Student: What is the target?

Tutor: It is L-rhamnose 1-epimerase from Bacillota, or possibly one domain of it. The site is a surface of helices, strands and loops where hydrophobic side chains lie among charged ones.

Student: The target sequence is: MSRKVFGQIGRLKKEKVEEYRKLHMDDVYTPHWEGVLRMIHDCNIRNYRIFMKEDLVFGYFEYVGDDYEADMAKMDADAVTRQWWKLTRPCFTEYSAASKEAFYEDMDQIFNYAG

The starting binder, a nanobody, is: QVQLQESGGGLVQTGGSLRLSCKASGRSFSLYSMAWSRQAPGKQREFVASIDKADGDTYYSGSVKGRFTVSRDNAKETVYLQMNDLKPEDSAVYYCAAFIMVLGGASSEELRYWGRGTQVTVSS

Co-folded model of the target and the binder:
């Protein structure tokens, strides 16, 4: 059972920072959005954390499943998850002038201490 | 695996237009969101535009918004980039990519497939 670790970074529109904070601190935990959290679990995502400083966001999560592409394809096809993304995606702006991605970008892991 | 082949690049004058195409093969095209990126000499590859597989929602970098349009034709398994009002700074190799969206829109490198690129050169 291999465990994959992911770090991601993104930048928010300044006027959307508080909206993004509320979405993740409050709204996602309501019964209306419980399917979002269920899909994260069912796709074998664990220990998902999002950190924010000013307009930057950093995401960390672990994958504990056997087929990452299949699990992410299942998440990508999920109706409630896609409705949730319609609220969160518009909050993003380019991470930098030469951004590689429209939203979050993958970060390199440069240190790993397991003990 | 999905294989991607770009075409339609070339030399064009400032203010001109080009339409790039990216033909997919190997796996069902409808399973992937599609993107265009570009790389100018001595610079890092940068995001240009993307189009979502389900809704057809489009996203653009600030440098091309209003001038470029991304679209897809699932029957032809092809994604397009219409580039209007071209400027010398748009000169680059343009790459097509297929990807699966994850956790709020980011994809890992593992879920992204790249084409070989097509050269676009905009002359003064």

How should I read the comparisons?

Tutor: Both the structures and the changes in binding are computed, not measured. Each step makes substitutions in the template, meaning the best design so far. Numbering runs sequentially along each chain, without an antibody scheme.

Student: The first step combines R27Y, Y32Q and R112Y. Binder Arg27 and Tyr32 in CDR1 graze target Glu69, while Arg112 in CDR3 forms a salt bridge with target Glu101. Would predicted binding get stronger?

Tutor: No, it would weaken greatly, and no reliable pose emerges. Losing the salt bridge may contribute, but the substitutions cannot be judged separately.

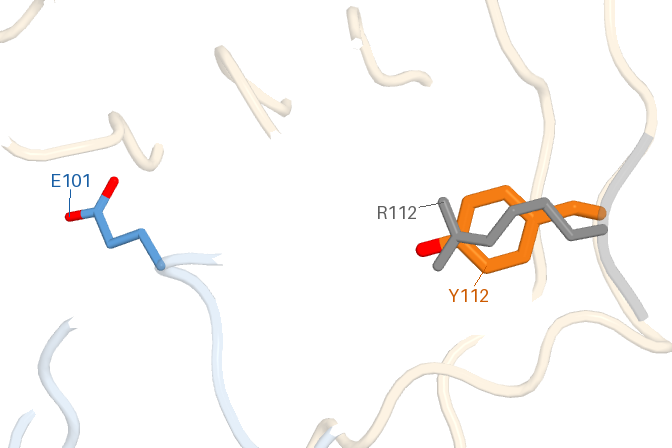
R112Y is shown near target Glu101, with the old side chain gray, the new one orange and target residues blue. Only one of the repeated predictions is pictured each time, with dashes for its possible hydrogen bonds; the text follows the consensus of the predictions, so the two can differ.

Student: In CDR3, Val102 packs against target Met72. Would a V102M variant outcompete the template?

Tutor: Plausibly not; they look evenly matched in the prediction. Methionine also reaches target Phe61 and Tyr68, but that brings no clear benefit here, so valine stays.

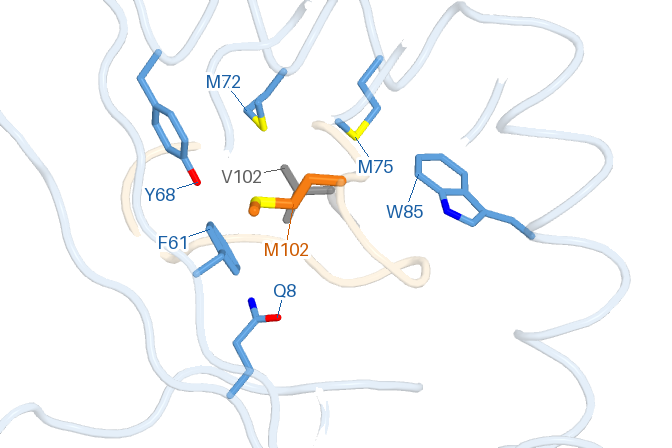
V102M is shown with target Phe61, Tyr68 and Met72.

Student: Ala106, also in CDR3, rests on target Tyr104. Which way does predicted affinity move with A106N?

Tutor: It stays about where it is. Asparagine contacts target Phe103 and Tyr104 and hydrogen-bonds to the latter's backbone. Shedding water from its amide may offset that gain. The template is unchanged.

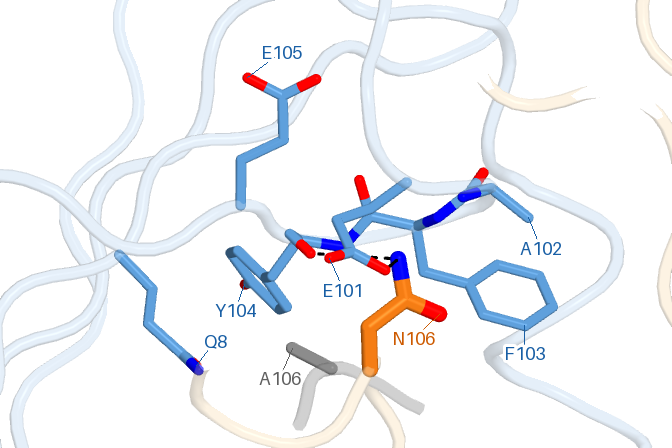
A106N is shown with target Phe103 and Tyr104.

Student: Next come Y32Q, D55T and R112G. Tyr32 skims target Glu69, Asp55 in CDR2 pairs with target Lys86, and Arg112 with target Glu101. Would modelled binding strengthen?

Tutor: No, it would be far weaker, with no dependable pose. Removing those charge pairs is a plausible cause, although Y32Q, shared with the first step, could also be responsible.

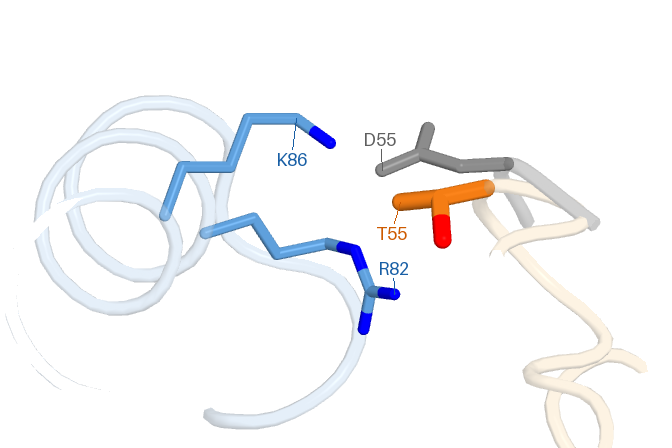
D55T, laid onto the template's pose, is shown with target Arg82 and Lys86.

Student: Ser108 in CDR3 only brushes target Phe6, Tyr68 and Asp106. Would S108T beat the template?

Tutor: Yes, it is predicted to. Threonine packs against target Phe6 and hydrogen-bonds to target Tyr68, which binder Glu110 now leans on too. The added methyl probably fills space while the hydroxyl remains available for bonding. S108T joins the template.

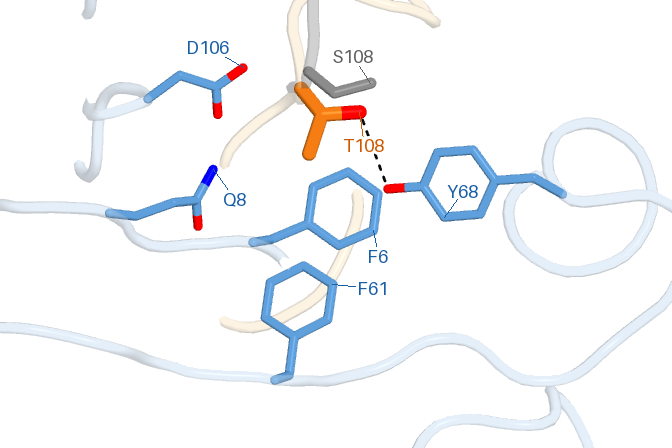
S108T is shown with target Phe6, Tyr68 and Asp106.

Student: Ala54 in CDR2 hardly meets target Arg82. Where does A54I take the expected affinity?

Tutor: Nowhere in particular. Isoleucine lies against target Arg82, but contact with a flexible, charged side chain may be worth little. Alanine is kept.

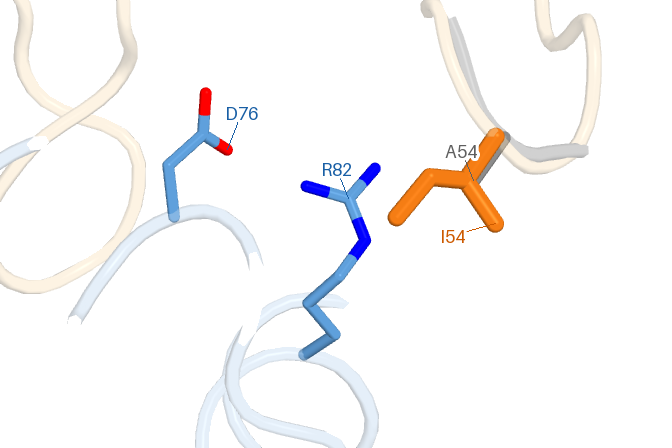
A54I is shown with target Asp76 and Arg82.

Student: Tyr59 in CDR2 packs against target Phe103. If the binder carried Y59S, would it be predicted to bind more tightly?

Tutor: No, it would weaken instead. Serine merely grazes target Ala102. An unfavorable approach between binder Glu109 and target Glu101 disappears, but that apparently cannot repay the lost aromatic packing.

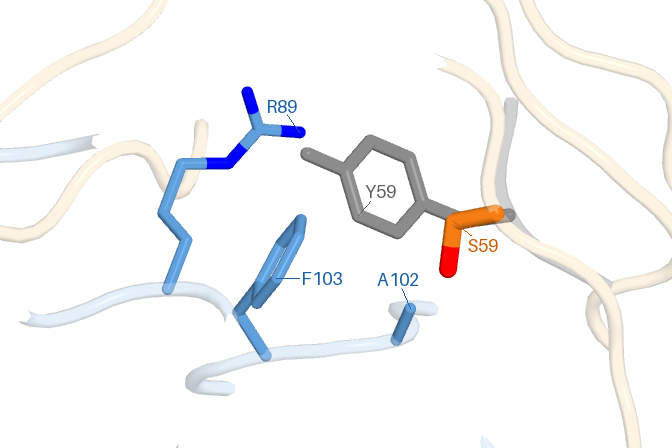
Y59S is shown with target Arg89, Ala102 and Phe103.

Student: Leu111 in CDR3 sits against target Tyr68, Glu69 and Met72. Would L111R outcompete the template?

Tutor: No, it is expected to lose by a wide margin. Arginine finds no stable contact, despite the nearby glutamate. Binder Asp55 gains packing with target Lys86, but binder Ile100 loses target Glu69 and Met72, and binder Glu46 loses target Ala98. Leucine seems to support a hydrophobic cluster that a charged side chain disrupts.

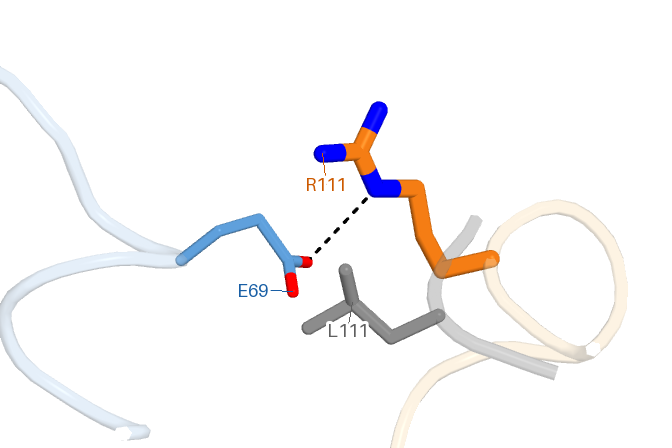
L111R is shown near target Glu69, with the old binder laid onto the new pose.

Student: Gly104 in CDR3 lightly touches target Tyr48, Trp85, Thr88, Arg89 and Tyr104. Which direction does computed affinity move with G104I?

Tutor: Downward. Isoleucine packs against target Phe92 and Tyr104, and binder Val102 reaches target Phe61, so the contacts alone do not explain the drop. The loop may need glycine's small size or backbone freedom.

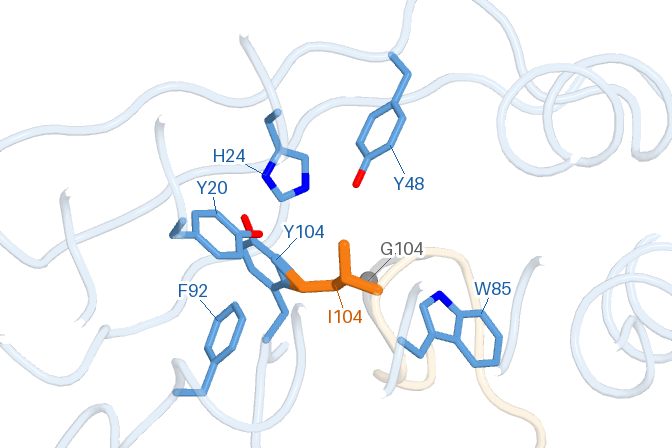
G104I is shown with target Tyr48, Trp85, Phe92 and Tyr104.

Student: Now V102M comes up on the template containing Thr108, where Val102 still contacts target Met72. Would predicted binding get stronger?

Tutor: Yes, it would. Methionine spans target Phe61 and Met72. Binder Gly105 gains a backbone hydrogen bond to target Arg89 and binder Gln44 meets target Lys100, while binder Met101 loses its packing with that arginine. Thr108 may help the longer side chain settle, though variation between predictions could also explain the earlier tie. V102M is carried forward.

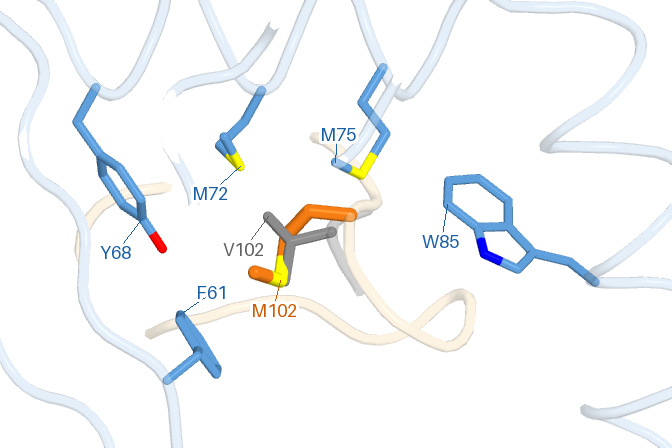
V102M is shown with target Phe61, Met72 and Met75.

Student: Asp52 in CDR2 starts out salt-bridged to target Arg82 and Arg89, but in this template only grazes Arg82. Would D52W win against the template?

Tutor: No, it is predicted to lose badly, without any convincing pose. Tryptophan probably crowds the spot, and it removes a negative charge from a positive neighborhood.

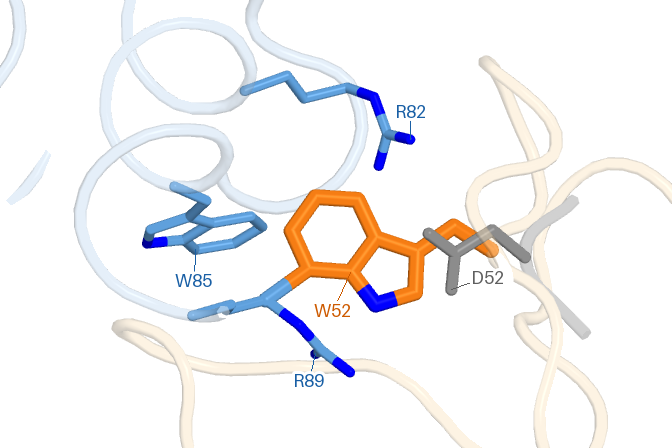
D52W is shown with target Arg82, Trp85 and Arg89.

Student: Take M102L, G104Y and G105E together. Met102 contacts target Phe61 and Met72, Gly104 skirts target Tyr48, Trp85, Thr88 and Arg89, and Gly105's backbone bonds to that arginine. How does predicted affinity move?

Tutor: Steeply downward, and the pose becomes uncertain. Enlarging the glycines may distort the loop, which would fit the G104I result, but no single substitution can be blamed.

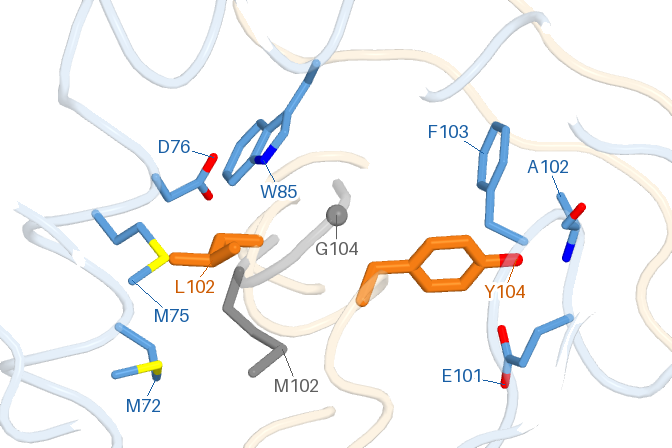
G104Y and M102L, laid onto the template's pose, are shown with target Met72, Trp85 and Phe103.

Student: Back to Ala106, resting on target Tyr104. Would A106F strengthen modelled binding?

Tutor: No, it would weaken it sharply. The ring contacts target Phe92, Phe103 and Tyr104, but binder Glu109 ends up near the like-charged target Asp106, and binder Gln44 loses target Lys100. Since asparagine is tolerated here, the larger ring may be pushing the loop out of place.

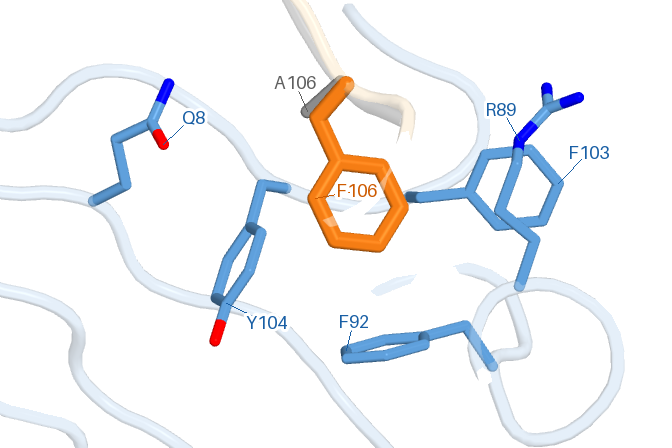
A106F is shown with target Phe92, Phe103 and Tyr104.

Student: Met101 in CDR3 lies against target Trp85, and its backbone hydrogen-bonds to target Asp76. Would M101V outcompete the template?

Tutor: Plausibly not; the prediction has them level. Valine keeps those interactions and adds packing with target Asp76, amid small shifts elsewhere. Methionine's length seems unnecessary, but the template stays as it is.

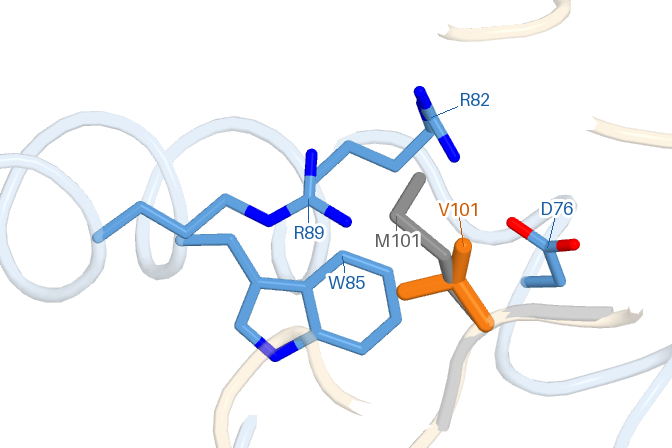
M101V is shown with target Asp76 and Trp85.

Student: Tyr59 now rests against target Arg89 as well as Phe103. Which way does Y59R send expected affinity?

Tutor: Downward. Arginine hydrogen-bonds to the backbone of target Arg89, Phe92 and Ala102, and contacts target Phe92 and Phe103. However, binder Arg27 and Asp57 lose their salt bridges to target Glu69 and Lys86 respectively, and binder Gly105 loses its bond to target Arg89. Taken with Y59S, this suggests that tyrosine's ring seats the binder better.

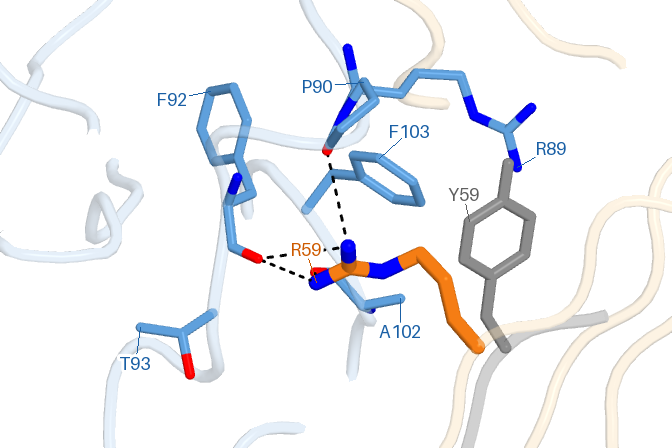
Y59R is shown with target Arg89, Phe92, Ala102 and Phe103.

Student: Consider M101V, A106S and R112K. Met101 meets target Asp76 and Trp85, Ala106 touches target Tyr104, and Arg112 pairs with target Glu101. Would predicted binding get stronger?

Tutor: Yes, it would. Valine adds packing with target Asp76, serine hydrogen-bonds to the backbone of target Tyr104, and lysine preserves the salt bridge. Serine may offer that bond with little bulk, but M101V alone is neutral and the others are not tested singly, so the credit belongs to the combination. All three enter the template.

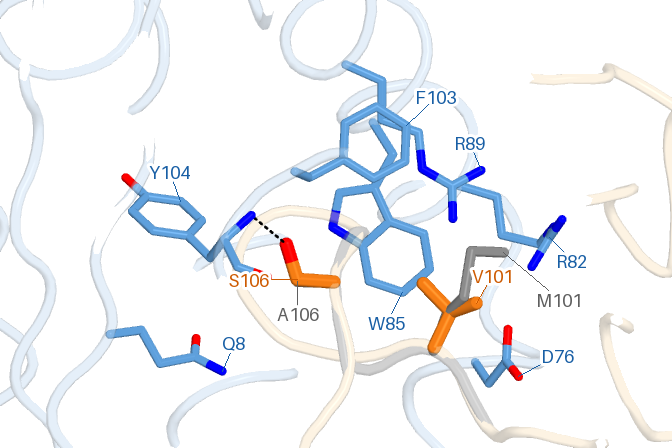
M101V and A106S are shown with target Asp76, Trp85 and Tyr104.

Student: What about Y32K, D52R and S106I? Tyr32 grazes target Glu69, Asp52 again bridges target Arg82 and Arg89, and Ser106 bonds to the backbone of target Tyr104. Would this variant beat the template?

Tutor: No, it is expected to fall far behind, with no trustworthy pose. Arginine would face positive charges, and isoleucine adds bulk while removing the hydroxyl. Either could matter, as could Y32K.

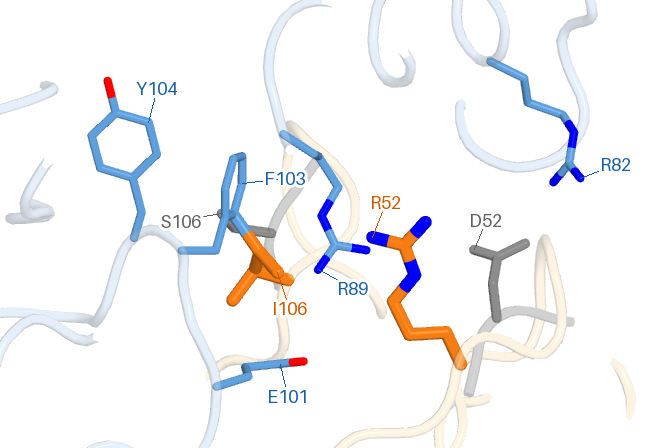
S106I and D52R are shown with target Arg82, Arg89 and Tyr104.

Student: Then there are L103Y, E109I and L111D in CDR3. Leu103 nestles among target Ile40, Ile45, Tyr48, Phe61 and Met75. Glu109 lies near target Glu101 and bonds through its backbone to target Asp106. Leu111 contacts target Tyr68, Glu69 and Met72. Where does predicted affinity go?

Tutor: Far downward, and no pose is well supported. Tyrosine may overfill the pocket, and aspartate brings negative charge beside target Glu69, though the effects cannot be separated.

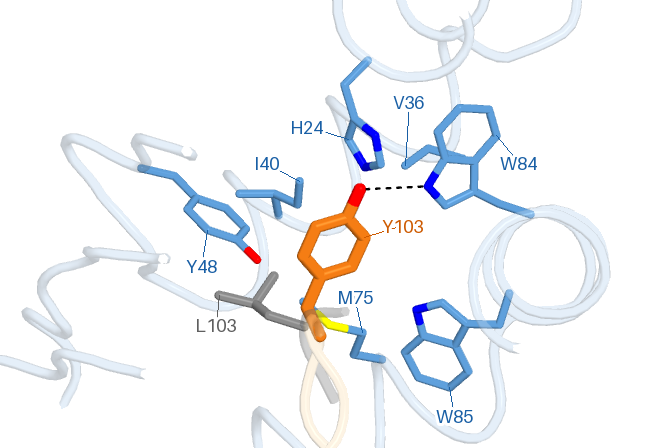
L103Y is shown with target Ile40, Tyr48 and Met75.

Student: Which design is best overall?

Tutor: The one carrying M101V, V102M, A106S, S108T and R112K. It is predicted to bind far better than the start, with a confidently modelled interface. Its sequence is: QVQLQESGGGLVQTGGSLRLSCKASGRSFSLYSMAWSRQAPGKQREFVASIDKADGDTYYSGSVKGRFTVSRDNAKETVYLQMNDLKPEDSAVYYCAAFIVMLGGSSTEELKYWGRGTQVTVSS

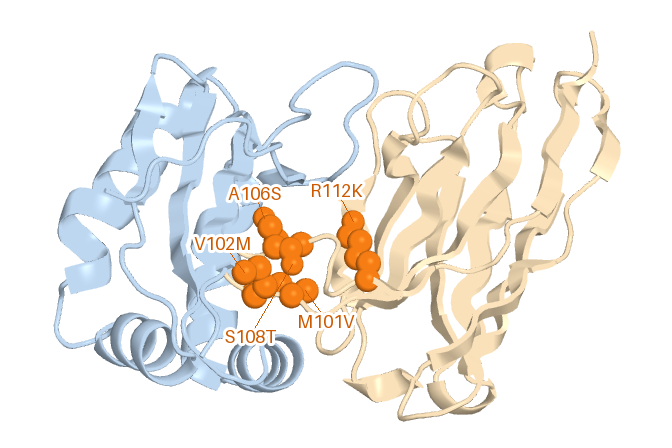
The final complex is shown with the target pale blue, the binder pale orange and the side chains that differ from the start as orange spheres.

Student: So what does this target want from a binder?

Tutor: The predictions favor a hydrophobic CDR3 core, with Ile100, Met102, Leu103 and Leu111 covering the surface around target Phe61, Tyr68, Met72 and Met75. Binder position 101 accepts valine or methionine against target Trp85. Small hydroxyl-bearing side chains suit the nearby strands: Thr108 beside target Phe6 and Tyr68, and, less certainly, Ser106 beside target Tyr104.

Around that core, they favor binder Tyr59 against target Phe103, with framework Phe47 contacting the same loop. The best design also keeps complementary charges: binder Asp52, Asp55 and Asp57 face target Arg82, Lys86 and Arg89, and a positive residue at binder position 112 faces target Glu101. Much of the evidence for those pairs comes from combined substitutions.

The predictions argue against charge at binder position 111, large rings at 52 or 106, bulk in place of Gly104, and trading Tyr59 for serine or arginine. Extra contacts appear to help only when the rest of the interface can stay in place.